The site on this target, a winged helix-turn-helix domain-containing protein from Bacteroidaceae, posed a mixed chemical problem. Lysines and an arginine lay among tyrosines, polar amides and an exposed isoleucine, so a binder had to accommodate charge, hydrogen bonding and nonpolar surface together.

Target sequence: MTLHEAMIEVLKEKKSPMTTKEIAEQLNQNKLYEKKDKSPIKASQIQIRAYNYKHLFVMEGNNISLKSN

Starting binder, a 94-residue minibinder: HLSKEEIRFFLKEIKNELKDLKKMLDRSGRTEIAAKLYGVIYKIVRVLRIIDGKAIFSPDESFEEFVKKFSKLSKDELEDYIEDAIEIVEDLLQ

Modelled complex:
């Protein structure tokens, strides 16, 4: 499972926008995605991945939601 | 069409280029780093289009727009961006 797939699952469960920090905290707790070195996922990485996958995510400041449809 | 072996070779070369770019953060200006990052990102986009038909960057950002935007990032922000790109390439190599 990729990081952006894990972000989608967290956002689907929440059913509302989440901050980059909230998504990182949830992923670090649930271990749905883990980095190869097992280091914590940073909020900055969540922001970068959402920026790179604009067809999946809507970003408003630090808030991330799923793109409709 | 590229073979699986050719795609893996390109991905390994891209990964090495990203690692070199990460090392350059201490020695090079932000504009030079941003320009090189643009070139590497376009290589990743080409590979992703071959593999699954999707691009991770919008094609409507020009070279000049990209460099202007990314040259304003801090070294730490650029490093985080380069590290995420490495993780994307590593996932593709699995």
């Amino acid at each position: 499972m990729t990081l952006h797939e894990a972000m989608i699952e967290v956002l689907k469960e929440k059913k509302s926008p989440m901050t980059t920090k909230e998504i990182a905290e949830q992923l670090n707790q649930n271990k749905l995605y883990e980095k190869k070195d097992k280091s914590p996922i940073k909020a900055s990485q969540i922001q970068i991945r959402a920026y790179n996958y604009k067809h999946l995510f809507v970003m408003e400041g630090n808030n991330i939601s799923l793109k409709s449809n | 069409h590229l073979s699986k072996e050719e795609i893996r070779f390109f991905l390994k070369e891209i990964k090495n280029e990203l690692k070199d770019l990460k090392k350059m953060l201490d020695r090079s200006g932000r504009t030079e780093i941003a320009a090189k990052l643009y070139g590497v990102i376009y290589k990743i986009v080409r590979v992703l289009r071959i593999i699954d038909g999707k691009a991770i960057f919008s094609p409507d950002e020009s070279f000049e727009e990209f460099v202007k935007k990314f040259s304003k990032l801090s070294k730490d922000e650029l490093e985080d961006y380069i590290e995420d790109a490495i993780e994307i390439v590593e996932d593709l190599l699995q």

The binder faced this site mainly with helix 4 and the loop containing its residues 56 and 57. All structures and outcomes here were computed, and no affinity was measured. Each mutant was compared with the parent, the best design up to that point.

## Phe57Thr

Predicted binding under Phe57Thr was impaired. The parent's loop phenylalanine lay against target Tyr51 and Asn52, whereas the mutant could not be placed reliably. Small, polar threonine probably could not replace the ring's broad contact surface.

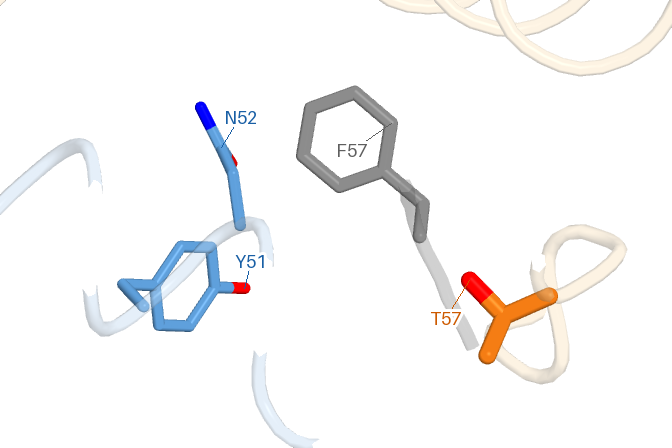
Phe57Thr overlaid on the parent's pose near target Tyr51 and Asn52, with the old side chain gray, the new one orange and target residues blue. Only one of the repeated predictions is pictured each time, with dashes for its possible hydrogen bonds; only those that persist from model to model count as bonds in the text.

## Tyr81Phe and Glu87Asp

The computed verdict on Tyr81Phe with Glu87Asp was worse binding, with an uncertain pose. Binder Tyr81 had touched target Ile48 and hydrogen-bonded to Asn52, while Glu87 reached target Tyr33, Gln45 and Lys35. Removing the hydroxyl or shortening the acid could each have cost polar contacts.

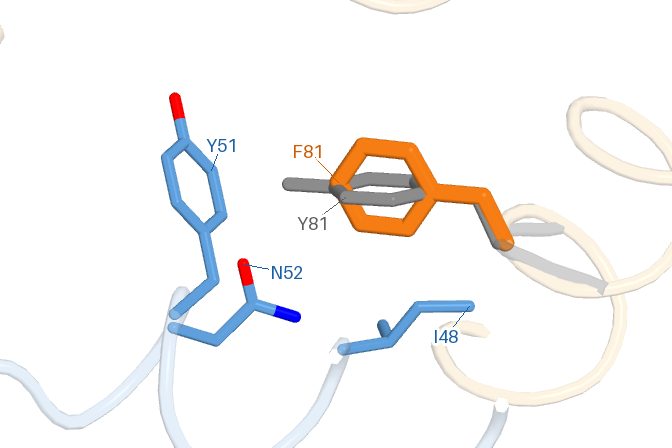
Tyr81Phe overlaid on the parent's pose, with target Ile48, Tyr51 and Asn52.

## Phe70Tyr and Ile88Met

Phe70Tyr with Ile88Met weakened predicted binding and left the docking unresolved. Phe70, in helix 3, had rested against target Tyr51, and Ile88 against target Arg49. An added hydroxyl or a more flexible chain may have disturbed those fits.

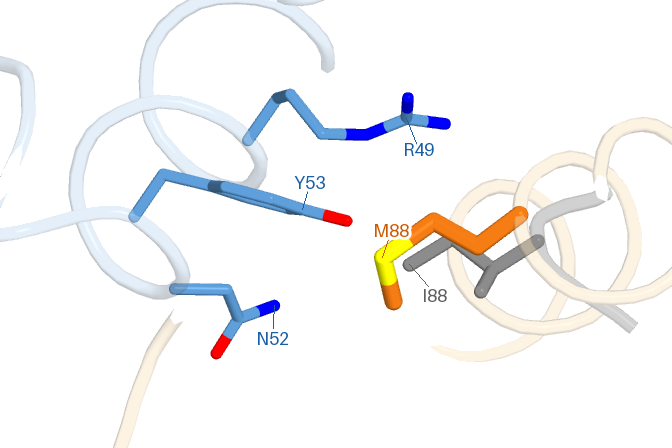
Ile88Met beside target Arg49, Asn52 and Tyr53.

## Phe57Tyr and Asp84Gln

Following Phe57Tyr and Asp84Gln, the target was expected to be bound less well, and no dependable pose emerged. Binder Asp84 had formed a salt bridge with target Arg49, which neutral glutamine cannot make. That was a plausible cause, though the loop's new hydroxyl could also have contributed.

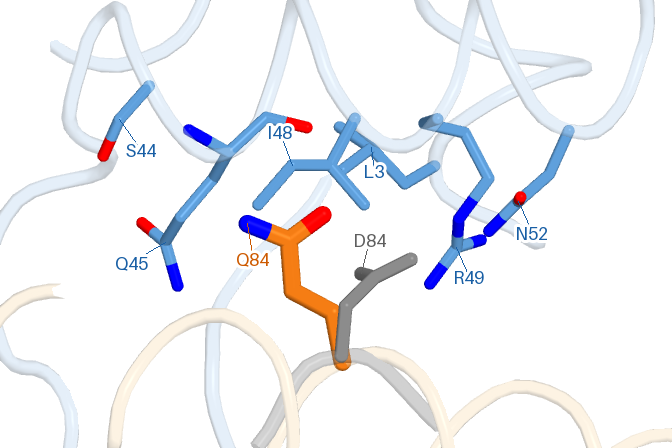
Asp84Gln among target Leu3, Ser44, Gln45, Ile48, Arg49 and Asn52.

## Glu87Met

Under Glu87Met, predicted affinity rose. This helix 4 position traded hydrogen bonds to target Tyr33 and Gln45, and a salt bridge to Lys35, for packing against Tyr33 and Lys35. Methionine plausibly suited the aromatic ring and the hydrocarbon stem that even a charged lysine offers.

Binder Asp91 also gained a hydrogen bond to Tyr33, while Glu61 and Asp84 lost theirs to target Tyr51 and Gln45, respectively. This mutant became the parent.

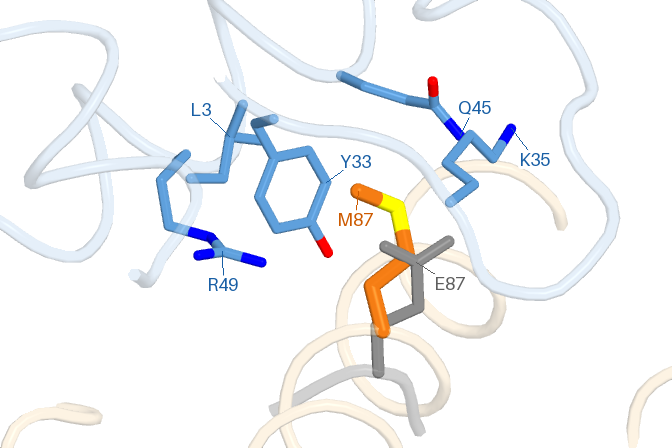
Glu87Met with target Leu3, Tyr33, Lys35, Gln45 and Arg49.

## Glu83Asp and Asp84Glu

Modelled binding under Glu83Asp and Asp84Glu was greatly impaired, with no trustworthy placement. Binder Glu83 had paired with target Lys35, and Asp84 with Arg49. Both charges were retained, so the altered reach of one or both acids may have mattered.

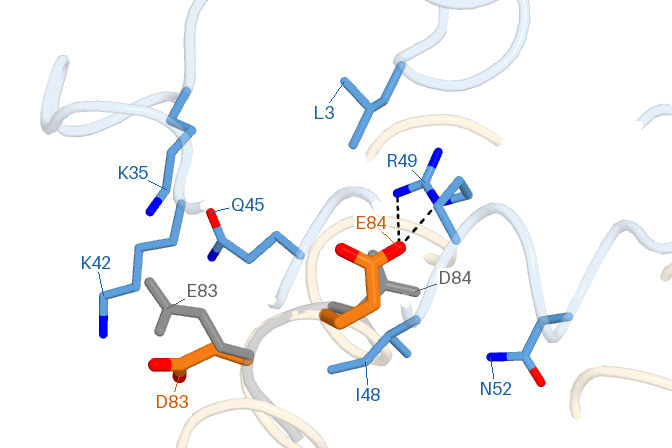
Glu83Asp and Asp84Glu near target Lys35, Lys42, Gln45, Ile48 and Arg49.

## Asp80Glu and Asp91Thr

For Asp80Glu with Asp91Thr, the predicted verdict was much worse, and the pose was unsettled. Binder Asp80 had engaged target Lys42 and Ser44, while Asp91 bonded to Tyr33. Lengthening the first acid or removing the second could have loosened helix 4.

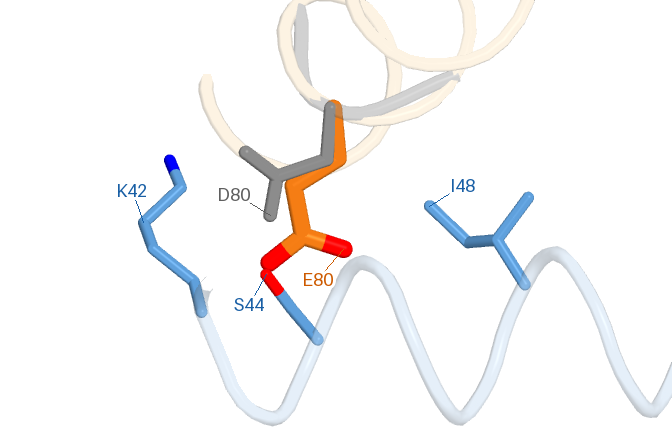
Asp80Glu overlaid on the parent's pose, with target Lys42, Ser44 and Ile48.

## Phe57Leu and Tyr81Glu

Phe57Leu with Tyr81Glu sharply reduced predicted binding, leaving no credible arrangement. Both binder rings had touched target Asn52, and Tyr81 also covered Ile48. Losing the rings probably cost packing, and a carboxylate would be a poor neighbour for isoleucine.

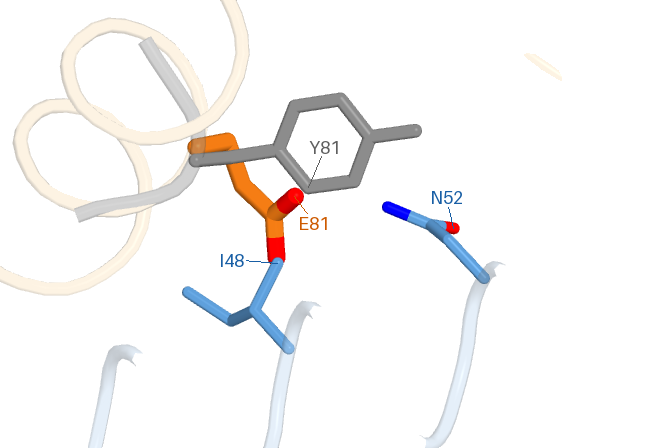
Tyr81Glu overlaid on the parent's pose, with target Ile48 and Asn52.

## Ile56Leu and Asp84Glu

Following Ile56Leu and Asp84Glu, the target was predicted to be held far more weakly, in no well-defined position. Binder Ile56 had leaned on target Tyr53, and leucine's different branching may have fitted poorly. Asp84Glu had now appeared in two unfavorable pairs, neither of which isolated its effect.

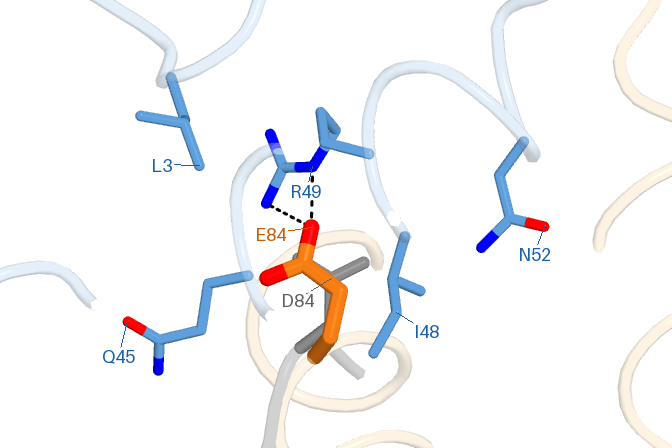
Asp84Glu beside target Leu3, Gln45, Ile48, Arg49 and Asn52.

## Glu83Asp and Asp84Ser

Under Glu83Asp and Asp84Ser, computed affinity fell and the docking was uncertain. Serine could not preserve the salt bridge to target Arg49, and the shorter acid at binder position 83 may have struggled to reach target Lys35.

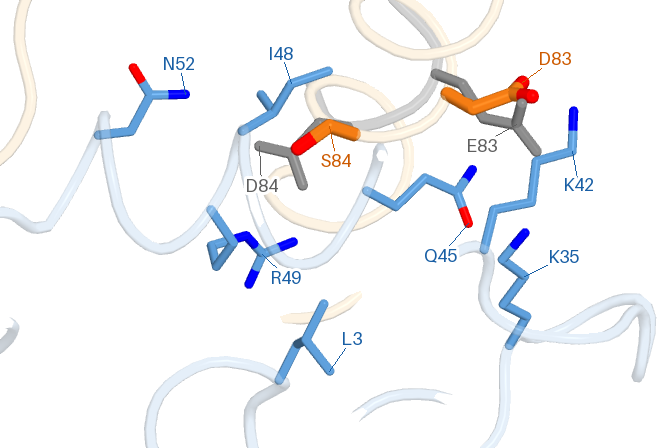
Glu83Asp and Asp84Ser near target Lys35, Lys42, Gln45, Ile48 and Arg49.

## Met87Leu and Asp91Tyr

Predicted binding under Met87Leu and Asp91Tyr was severely impaired, without a reliable pose. Both original side chains had contacted target Tyr33. Branched leucine may have fitted less readily than methionine, or the bulky new ring may have crowded that corner.

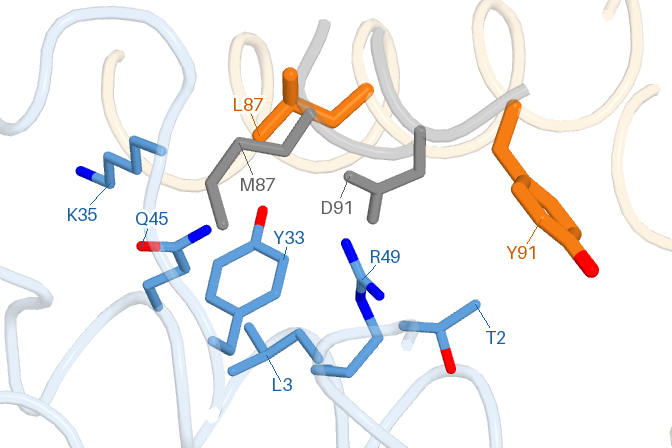
Met87Leu and Asp91Tyr with target Thr2, Leu3, Tyr33, Lys35, Gln45 and Arg49.

## Ile56Val and Asp91Glu

The computed verdict on Ile56Val with Asp91Glu was much better binding. Binder Glu91 kept the hydrogen bond to target Tyr33, touched Thr2, bonded to the Leu3 backbone and formed a salt bridge with Arg49. Its extra methylene apparently brought these partners within reach.

Binder Val56 retained contact with target Tyr53 and added packing and a backbone hydrogen bond to His55. Nearby, binder Phe57 met Tyr53, Asp60 paired with Lys54, and Glu61 regained Tyr51. Either change could have driven the gain, and both were carried forward.

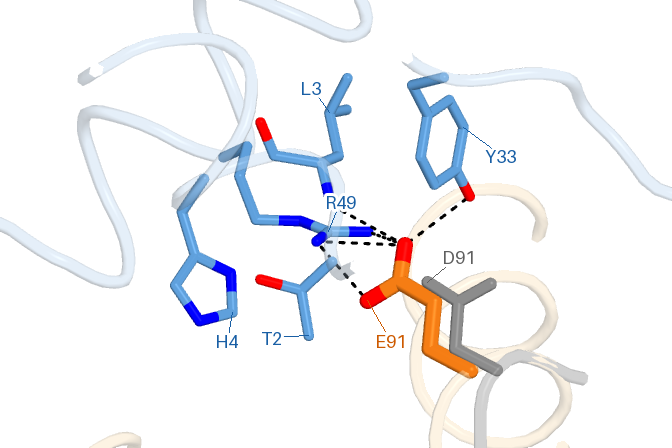
Asp91Glu with target Thr2, Leu3, His4, Tyr33 and Arg49.

## Glu17Lys and Asp84Glu

Glu17Lys with Asp84Glu improved predicted binding. Binder Glu84 preserved the Ile48 contact and Arg49 salt bridge, and now also lay along Arg49. Binder Glu83 engaged target Lys35, despite approaching the like-charged Asp37, while some contacts with target Tyr51 and Tyr53 disappeared.

Position 17, in helix 1, had no persistent target contact before or after. Since Asp84Glu had fared badly earlier, its effect may have depended on the new parent or the accompanying change. This mutant became the parent.

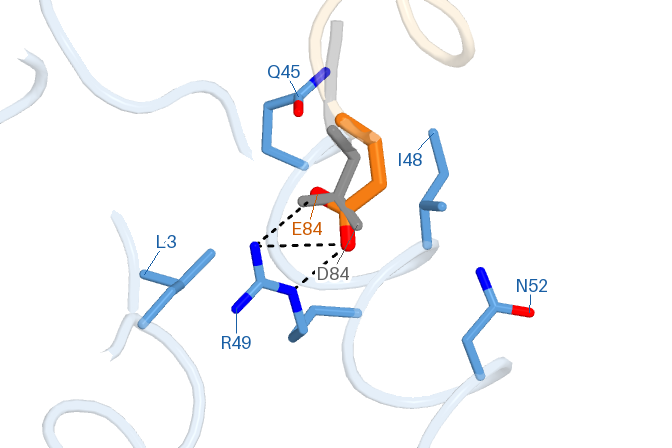
Asp84Glu with target Leu3, Gln45, Ile48, Arg49 and Asn52.

## Ser62Gln and Met87Asp

Following Ser62Gln and Met87Asp, the target was expected to be bound far less well. Methionine had nestled against target Tyr33, Lys35 and Gln45, but aspartate only grazed them, and binder Glu83 lost its packing against Lys35. Loop position 62 had no lasting target contact in either form, making the short acid the likelier cause.

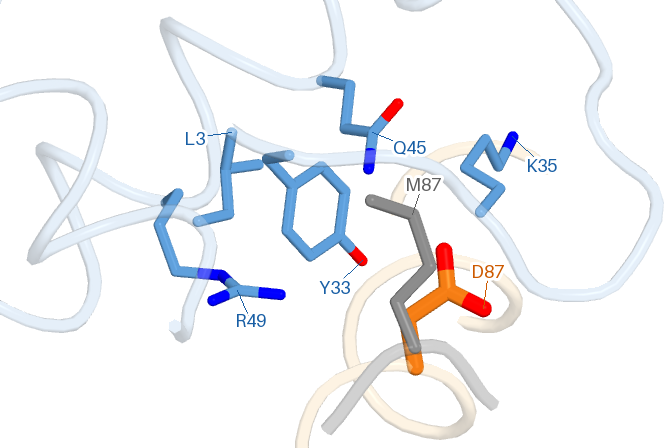
Met87Asp with target Leu3, Tyr33, Lys35, Gln45 and Arg49.

## Lys4Asp and Leu78Lys

Under Lys4Asp and Leu78Lys, predicted affinity dropped steeply. Neither position, in helices 1 and 4, held a contact with the target, yet binder Val56 lost target Tyr53 and Glu83 lost Lys35. Direct contacts did not explain this, although replacing leucine with a charge might have disturbed the binder's fold.

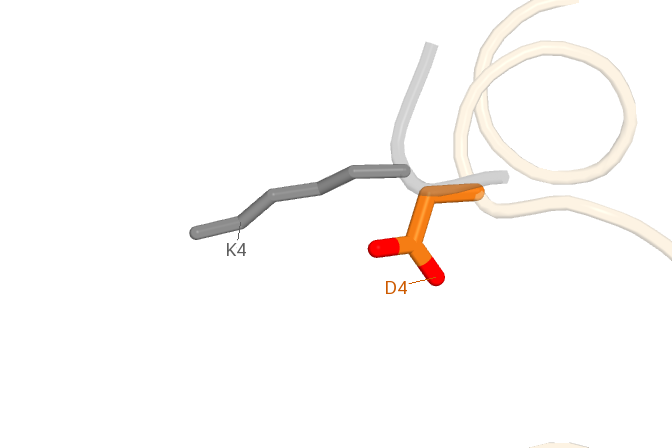
Lys4Asp, with no target residue close enough to be drawn.

## Tyr81Phe and Met87Asp

Modelled binding under Tyr81Phe and Met87Asp was greatly impaired, and the pose was indeterminate. Phenylalanine could in principle still cover target Ile48, whereas aspartate lacked methionine's nonpolar reach toward Tyr33 and Lys35. Suspicion again fell on position 87, without clearing Tyr81Phe.

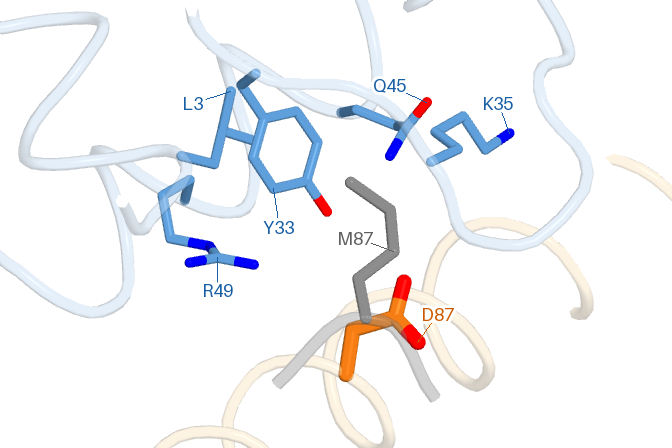
Met87Asp beside target Leu3, Tyr33, Lys35, Gln45 and Arg49.

## Phe9Ala and Lys68Arg

For Phe9Ala with Lys68Arg, the predicted verdict was much worse. These positions, in helices 1 and 3, made no sustained target contact, but binder Val56 and Phe57 lost target Tyr53 and Asn52, respectively. Removing a large ring may have unsettled the binder's own packing, though the contacts could not establish that.

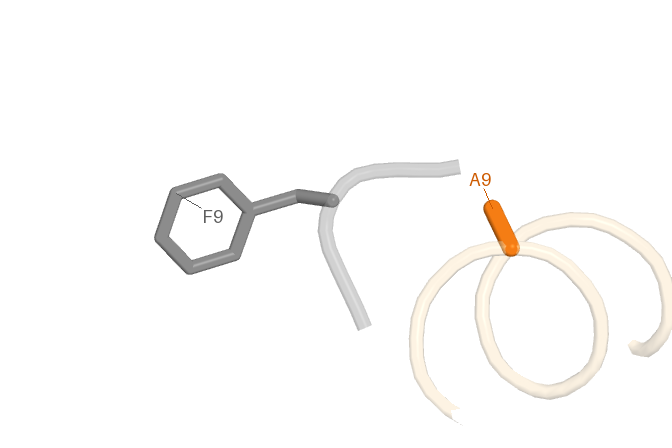
Phe9Ala with the parent overlaid on the new pose and no target residue near enough to be drawn.

## What the predictions favored

The best design combined Glu17Lys, Ile56Val, Asp84Glu, Glu87Met and Asp91Glu. It had a confidently modelled interface and far better predicted binding than the start.

Final sequence: HLSKEEIRFFLKEIKNKLKDLKKMLDRSGRTEIAAKLYGVIYKIVRVLRIIDGKAVFSPDESFEEFVKKFSKLSKDELEDYIEEAIMIVEELLQ

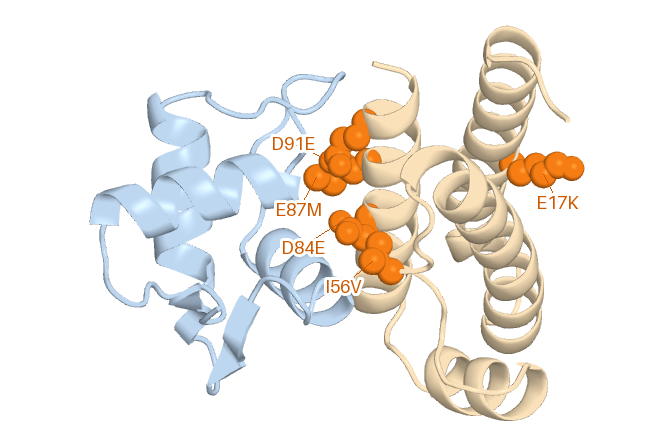
The final complex, with the target pale blue, the binder pale orange and side chains differing from the start as orange spheres.

The predictions favored an acidic helix 4 interspersed with packing residues. Binder Asp80 served target Lys42 and Ser44, Glu83 paired with Lys35, and Glu84 and Glu91 shared Arg49, with Glu91 also reaching Tyr33 and the Leu3 backbone. Position 87 did best with flexible, nonpolar methionine against target Tyr33, Lys35 and Gln45, the only gain traced to a single change. Binder Tyr81 covered target Ile48, while the loop supplied a small branched Val56 for Tyr53 and an aromatic Phe57 for Asn52.

The predictions argued against threonine at binder position 57 and, less directly because changes came in pairs, against aspartate at 83 or 87, neutral residues at 84 or 91, and losing Tyr81. They also suggested preserving hydrophobic residues away from the interface, such as Phe9 and Leu78.